A binder for this site has to solve a mixed chemical problem. The surface combines greasy leucines that need shelter from water, a strand whose backbone needs hydrogen-bond partners, and loops rich in polar and positively charged groups. The target is leucine-rich repeat-containing protein 45 from Araneoidea, possibly a single domain of it, and the binder is an 80-residue minibinder. All structures and binding effects here come from computation, not from measurement.

Target sequence: MESFRFLYLEACENLKLEPCEKILSRIEDAGHTTSLTLLGAQLTDETCKAFGQALIKDVHIKELDCSNCMLSDEGLANILSGLEKNKFLLSLNLKGNNIRTSGTEVLGKFLRHNNHLQK

Starting binder: QKLSRSSAVLKIFVDPSDFENEGQFSFLDNVLEIENPELQKFVIEQLLESLKKLPSSSAKFKRAAERARVKIERRKRELS

A model of the two together, with the target as the first chain:
Amino acid sequence: MESFRFLYLEACENLKLEPCEKILSRIEDAGHTTSLTLLGAQLTDETCKAFGQALIKDVHIKELDCSNCMLSDEGLANILSGLEKNKFLLSLNLKGNNIRTSGTEVLGKFLRHNNHLQK
Amino acid sequence: QKLSRSSAVLKIFVDPSDFENEGQFSFLDNVLEIENPELQKFVIEQLLESLKKLPSSSAKFKRAAERARVKIERRKRELS
């Protein structure tokens, strides 16, 4: 997970944001695994923006748990934009968030477009 | 590291209780347009499983989701 930690810190620096300590702790806890859980982290829209930018270049994470993270529709959109071209993530957990009408539209469109298997 | 260009399927776990009624129908419309049939089947089955746990779920929406599952199962069978 160290490659992803570098990407996240780089994204925070580029956005002039303090890194979220809970994300850094969960990255540390994940160690060498491909599963990152943010369960119960309260992710602000800005934190989601930095996290989403890190996901653009990530090739390591296969399972991402964002359950009970108090995601807004904007926070969700930021994360999903980072996954738009990602072909490595196999599992995304979004249960227990406050996703409203615009968030469900973004999620639905993501599912339509980002499930293409291009050879 | 298990990096693959093969037919890996992104799985998403959502809870329909997180959606408004209007958003629920819009989401269902997008599910029917999912190109990957394995993902489409996974998503509709997770939705229906979650609806069983919500006794206050709209009967109209539950029926729409069940009809969508029938369409998805037919599509998947025809693609096999």
């Amino acid at each position: 997970m160290e490659s992803f930690r570098f990407l996240y810190l780089e994204a925070c620096e580029n956005l002039k944001l303090e890194p979220c300590e809970k994300i850094l702790s969960r990255i540390e806890d994940a160690g060498h695994t491909t599963s990152l859980t943010l369960l119960g982290a309260q992710l602000t829209d800005e934190t989601c923006k930095a996290f989403g930018q890190a996901l653009i270049k990530d090739v390591h994470i296969k399972e991402l748990d964002c359950s009970n993270c108090m995601l807004s529709d904007e926070g969700l959109a930021n994360i999903l934009s980072g996954l738009e071209k990602n072909k490595f993530l196999l599992s995304l957990n979004l249960k227990g968030n406050n996703i409203r009408t615009s968030g469900t539209e973004v999620l639905g469109k993501f599912l339509r477009h980002n499930n293409h298997l291009q050879k | 590291q298990k990096l693959s260009r093969s037919s890996a399927v992104l799985k998403i776990f959502v809870d329909p209780s997180d959606f408004e009624n209007e958003g629920q129908f819009s989401f269902l419309d997008n599910v029917l347009e999912i190109e990957n049939p394995e993902l489409q089947k996974f998503v509709i089955e997770q939705l229906l499983e979650s609806l069983k746990k919500l006794p206050s779920s709209s009967a109209k929406f539950k029926r729409a989701a069940e009809r969508a599952r029938v369409k998805i199962e037919r599509r998947k069978r025809e693609l096999s």

Every mutation is in the binder, and each design is built from and compared with the best design so far. Residues numbered above 80 belong to the target.

What happens when the starting binder receives I12M in its first strand and E33Q in its first helix?

Result: The pair is predicted to be tolerated, with little change, and is not kept. Met12 touches the same target residues as Ile12 (Leu92, Leu107, Phe110 and Leu111), suggesting that another sizeable nonpolar side chain can serve this patch. Gln33 stays against the target's Arg112 and adds a hydrogen bond to it, without a net benefit.

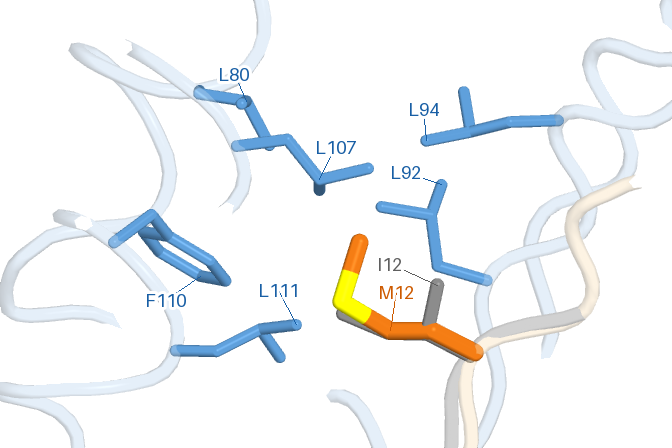
I12M near the target's Leu92, Leu107, Phe110 and Leu111, with the old side chain gray, the new one orange and target residues blue. Here and below, any dashes link polar atoms that lie close in one sampled model; some don't hold up in repeat predictions, and the text doesn't count them.

How does the binder fare with D18A in a loop and F27M in the first helix?

Result: Predicted binding is weaker. Asp18 hydrogen-bonds to the target backbone at Gly96 and Asn97, while Phe27 lies against Leu107, Gly108 and Leu111. Alanine lacks the carboxylate and methionine the flat ring, but the variant cannot be placed reliably, and neither loss can be singled out.

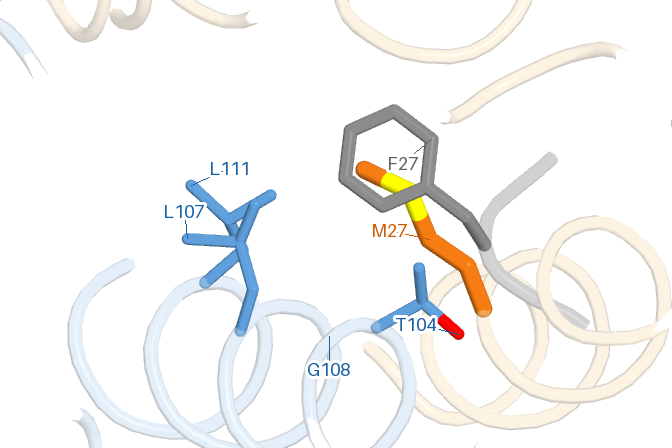
F27M beside the target's Thr104, Leu107, Gly108 and Leu111.

What follows from F13Y in the strand together with I34H in a loop?

Result: The combination is predicted to be damaging. Phe13 pairs its backbone with the target's Leu92 and Leu94 and rests against Asn93 and Lys95, while Ile34 touches Leu111 and Arg112. Both replacements add polarity, which may be unwelcome beside Leu111 in particular, though the new pose is too uncertain to tell.

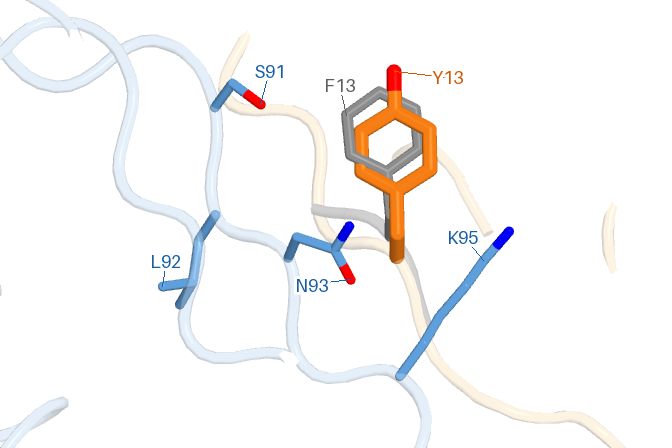
F13Y with the target's Ser91, Leu92, Asn93 and Lys95.

What is the effect of I12E in the strand and N30L in the first helix?

Result: Predicted binding weakens, and no dependable pose emerges. Glutamate would put a charge in the greasy patch that Ile12 covers, a plausible cost because charged groups resist leaving water. Replacing Asn30, which touches the target's Gly108, may also contribute.

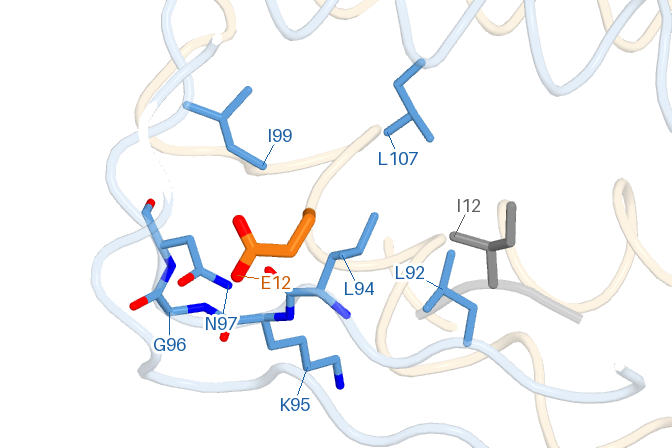
I12E overlaid on the earlier pose, near the target's Leu92, Leu94 and Leu107.

What does the charge reversal E33K do on its own?

Result: Predicted binding is stronger, and this becomes the best design so far. Like glutamate, Lys33 leans against the target's Arg112, but it now places positive charge beside positive charge. Elsewhere the binder's Leu10 gains contact with His116, and Leu3 leaves Phe88. The local contacts do not explain the gain.

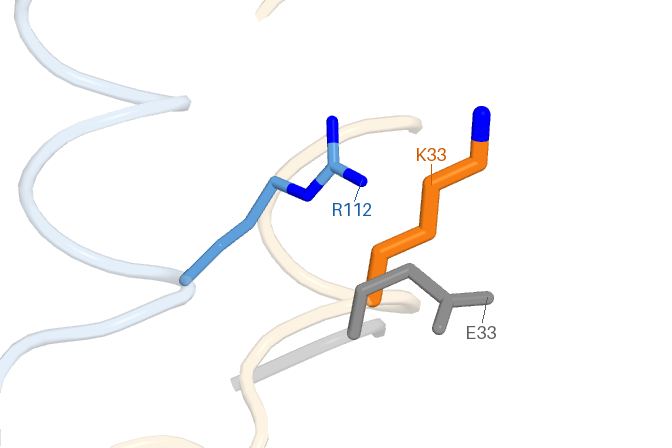
E33K next to the target's Arg112.

With Lys33 in place, how do the loop mutations I34Y and N36H perform?

Result: They are predicted to be damaging. Ile34 sits against the target's Leu111 and Arg112, whereas Asn36 only grazes Asn114. The variant's placement is uncertain. Tyrosine, like histidine earlier, may fit position 34 less well than a compact aliphatic group, but neither is tested alone.

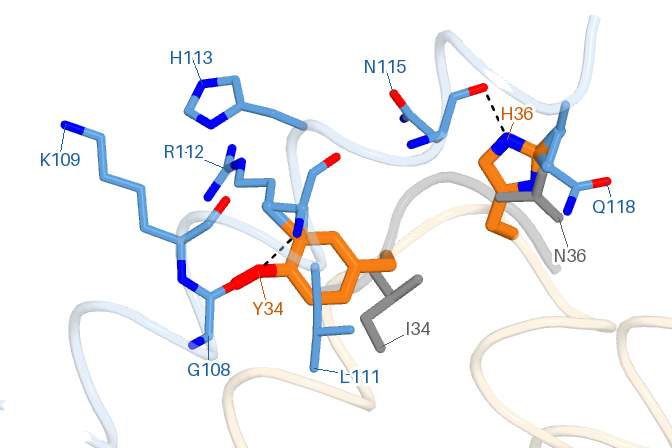
I34Y and N36H near the target's Leu111, Arg112 and Asn115.

What comes of combining L10Q, just before the strand, with D18A?

Result: The pair is predicted to be advantageous, and both mutations join Lys33 in the best design so far. Leu10 had spread across the target's Leu89, Leu90, Ser91, Phe110, Asn114 and His116, whereas Gln10 makes a backbone hydrogen bond with Leu90. Position 18 gives up its bond to Gly96, and the alanine touches Ile99 and bonds through its backbone to Thr104.

The whole pose shifts: the binder's Ser7 bonds to Asn114 and Ala8 meets Lys87, while Phe19 leaves Ile99 and Thr104. The gain may come from this rearrangement, and neither mutation can claim it alone. D18A also appeared in a design with weaker predicted binding, so context matters.

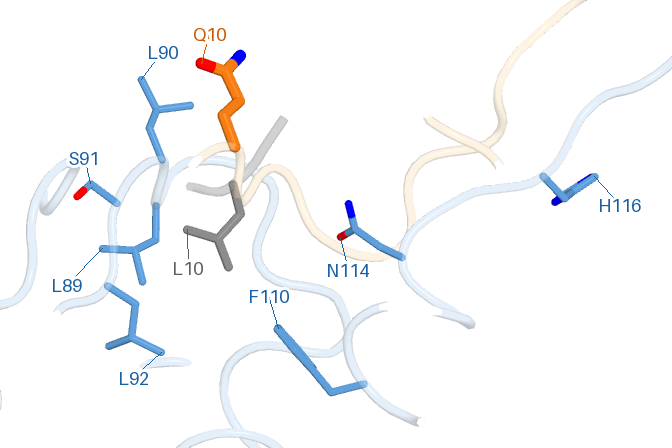
L10Q among the target's Leu89, Leu90, Ser91, Phe110 and His116.

How does this binder respond to N30T in the first helix and E35L in the following loop?

Result: Predicted binding is much weaker. Asn30 now lies against the target's Gly108, Lys109 and Arg112, and Glu35 against Asn115. Threonine's branched side chain is less comfortable in helices, and leucine removes a charge from polar surroundings. Either could matter, but there is no trustworthy pose to check.

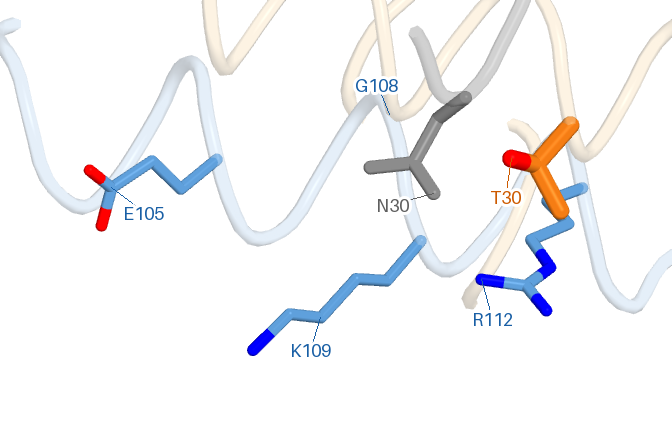
N30T overlaid on the earlier pose, beside the target's Gly108, Lys109 and Arg112.

What happens with A8G in the opening loop and V70K in the third helix?

Result: Predicted binding strengthens, and both mutations are carried forward. Ala8 touched the target's Lys87, while Gly8 only skims that area. Position 70 has no consistent target contact as valine or lysine.

Nearby, the binder's Arg5 gains backbone pairing with Gln118, Ser7 switches from Asn114 to His116, and the backbone of Val9 bonds to Asn115. Glycine's flexibility may let the loop settle along the target's tail, although an indirect effect of Lys70 cannot be excluded.

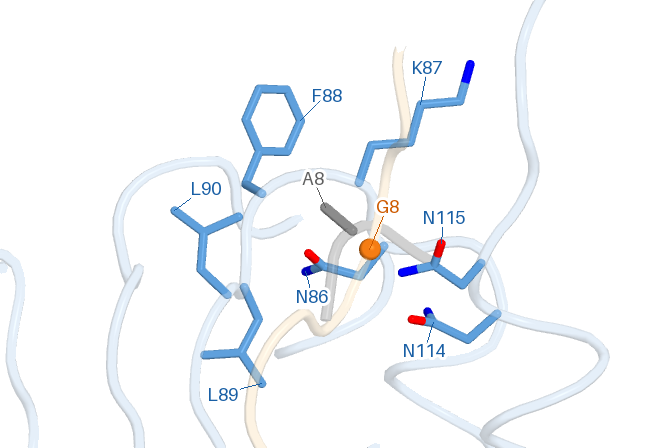
A8G near the target's Asn86, Lys87, Leu89 and Asn115.

What is the effect of shortening two side chains with S7A and I12V?

Result: The design is predicted to bind more weakly. Ala7 keeps serine's contacts with the target's Lys87 and Asn115 but loses the backbone pairing with His116. Val12 still reaches Leu107 and Leu111, but no longer Leu92 or Leu94. Valine may be too short for a patch that methionine could cover, though S7A may share the cost.

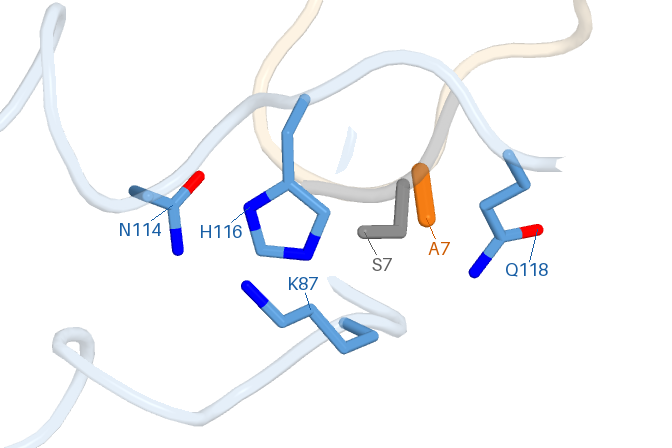
S7A with the target's Lys87, Asn114, His116 and Gln118.

What if F13T and F27M replace an aromatic ring in both the strand and the first helix?

Result: The pair is predicted to be very damaging. Phe13 lies along the target's Leu92 to Lys95, and Phe27 covers Thr104, Leu107, Gly108 and Leu111. Removing both rings may loosen the grip on the target's strand and helix at once, but the variant's position is unresolved.

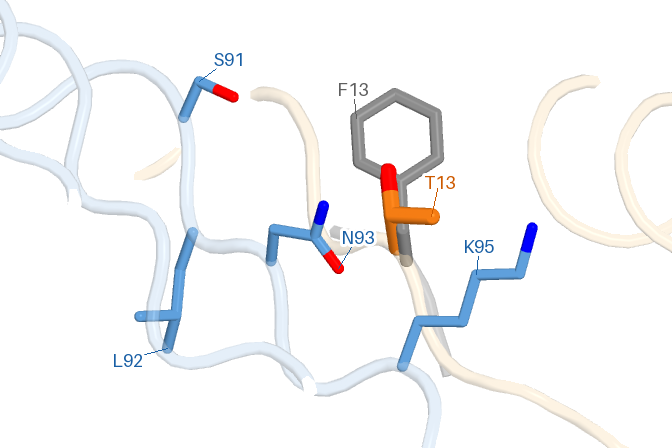
F13T beside the target's Ser91, Leu92, Asn93 and Lys95.

How do the loop mutations R5W and E35Q affect binding?

Result: Predicted binding falls sharply. Trp5 lies against the target's His116 and Leu117, abandoning arginine's backbone pairing with Gln118. The binder's Ser4 takes over that pairing and Ser6 replaces Ser7 at His116, suggesting that the loop has slipped by a residue. Gln35 keeps glutamate's hydrogen bond to His116 but loses its hold on Leu117. Either disturbance could be responsible.

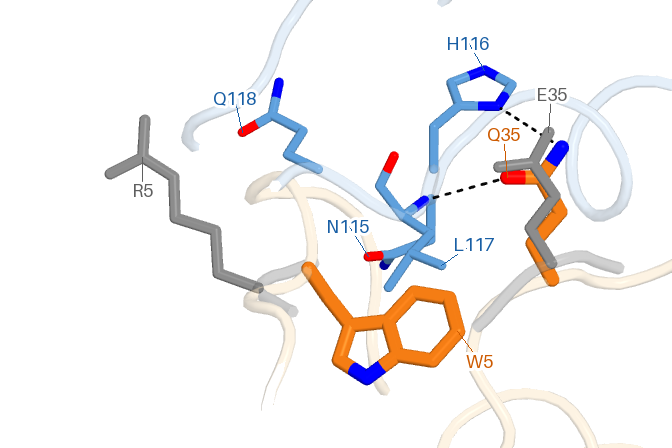
E35Q and R5W near the target's Asn115, His116, Leu117 and Gln118.

What do G23A in the first helix and E35I do together?

Result: Much weaker binding is predicted. Ala23 makes contact with the target's Thr101, which glycine only brushed. Ile35 touches His116, but its side chain cannot reproduce glutamate's hydrogen bonds to His116 and the Leu117 backbone. The binder's Arg5 and Ser7 also lose their backbone pairing. Glu35 may help hold the target's tail in place, though it is never changed alone.

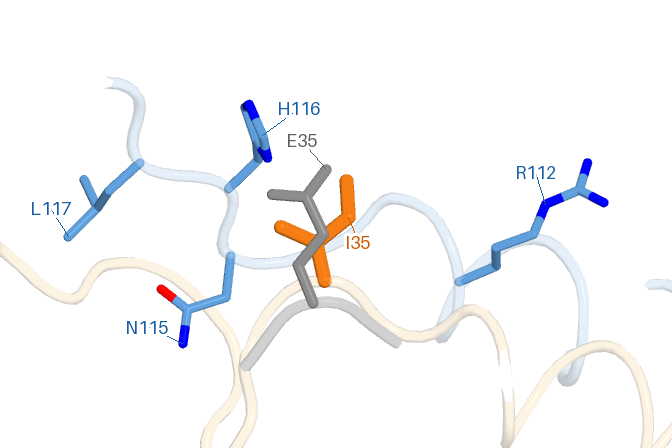
E35I with the target's Arg112, Asn115, His116 and Leu117.

What follows when the loop mutation N21E accompanies F27M?

Result: This is predicted to be strongly damaging. Asn21 touches the target's Thr101 and hydrogen-bonds to Thr104, whereas Glu21 loses both and merely approaches Arg100. Met27 retains Thr104, Leu107 and Gly108 but misses Leu111. Both positions thus give up some hold on the target helix, a plausible source of the loss, and backbone bonds from Arg5 and Ser7 disappear too.

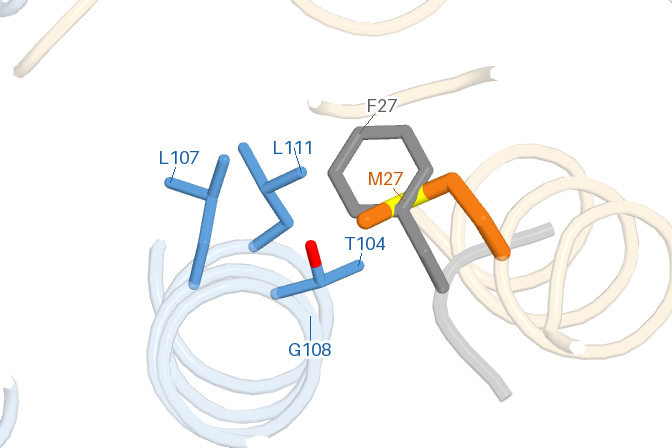
F27M against the target's Thr104, Leu107, Gly108 and Leu111.

How does the binder fare with the loop mutations S4T and A18E?

Result: Predicted binding is far weaker. Position 4 hardly meets the target as serine or threonine. Glu18 loses alanine's close contact with Ile99 and its backbone bond to Thr104, and the binder's Asn21 also lets go of Thr104. A long, charged side chain may fit poorly beside Ile99 in this pose, though S4T is not ruled out.

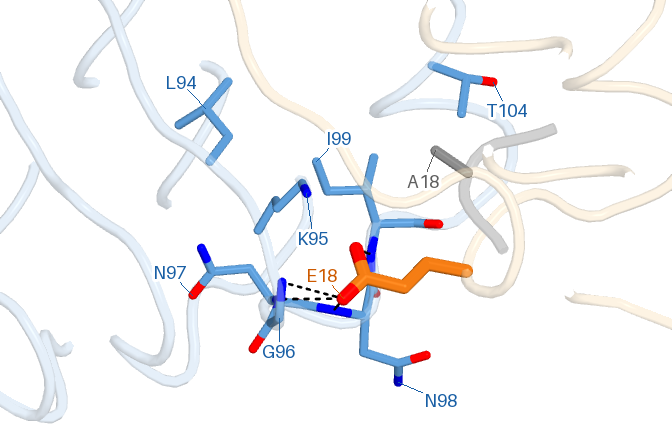
A18E near the target's Gly96, Asn97, Ile99 and Thr104.

What does F13T do by itself?

Result: It weakens predicted binding. Thr13 keeps the backbone pairing with the target's Leu92 and Leu94 and still touches Asn93 and Lys95, but the backbone bond to Lys95 goes. The binder's Ala18 and Asn21 also lose their bonds to Thr104, so the ring may help position the following loop. The loss is smaller than with F27M included, suggesting that Phe27 matters as well.

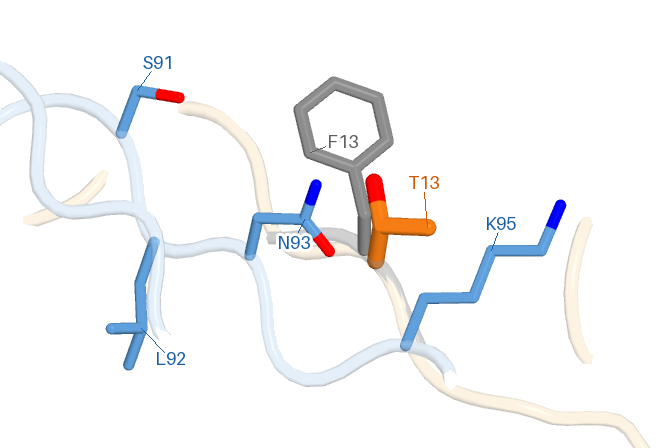
F13T alongside the target's Leu92, Asn93 and Lys95.

What is the effect of adding aromatic bulk to the opening loop with L3F and Q10W?

Result: The mutations are predicted to be highly damaging. Leu3 scarcely reaches the target's Gln118, while Gln10 pairs its backbone with Leu90. Tryptophan might crowd that pairing, but without a credible pose this remains a guess.

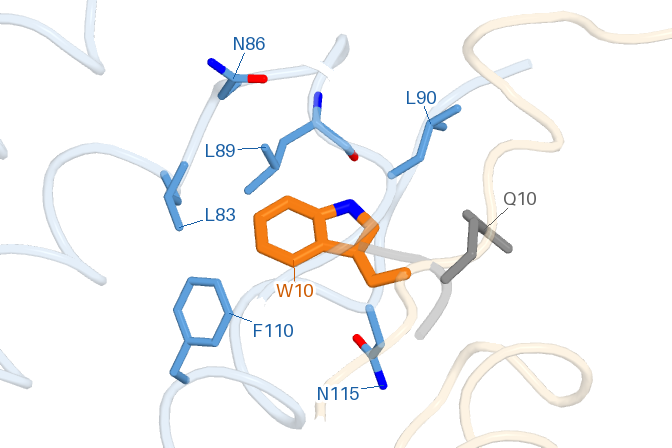
Q10W near the target's Leu89, Leu90, Phe110 and Asn115.

The best design overall carries A8G, L10Q, D18A, E33K and V70K. Its predicted binding is much stronger than that of the starting binder, and its interface is modelled with confidence.

Final binder: QKLSRSSGVQKIFVDPSAFENEGQFSFLDNVLKIENPELQKFVIEQLLESLKKLPSSSAKFKRAAERARKKIERRKRELS

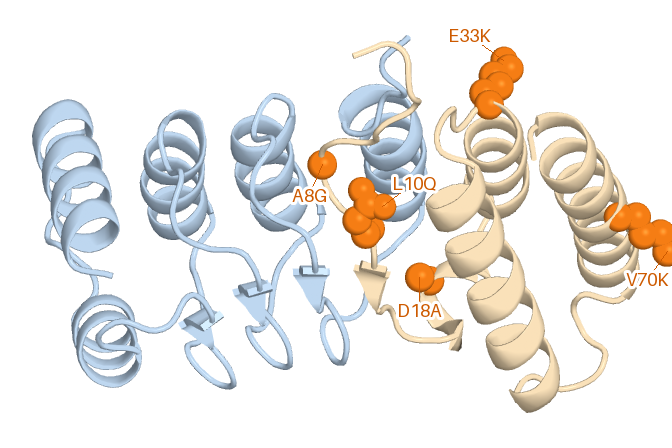
The whole final complex, with the target pale blue, the binder pale orange and the side chains that differ from the start as orange spheres.

The predictions favor a binder whose residues 9 to 13 pair their backbone with the target's Leu89 to Lys95, with phenylalanine at 13. Beside this lies a nonpolar core: isoleucine at 12 (methionine seems tolerated), Phe27, Ile34 and Val43 together cover the target's Leu92, Leu94, Leu107 and Leu111.

Around that core, they favor small Ala18 against the target's Ile99, Asn21 bonding to Thr104, and Asn30 and Lys33 beside Arg112, despite lysine's like charge. The target's tail, from Asn115 to Gln118, is held by the binder's Glu35 and by backbone bonds from a loop containing Arg5, Ser7, flexible Gly8 and polar Gln10.

The predictions argue against charge or shortening at 12, replacing either phenylalanine at 13 or 27, polar rings at 34, glutamate at 18 or 21, tryptophan at 5 or 10, and losing the carboxylate at 35. Apart from F13T, these warnings come from paired mutations, so each is provisional.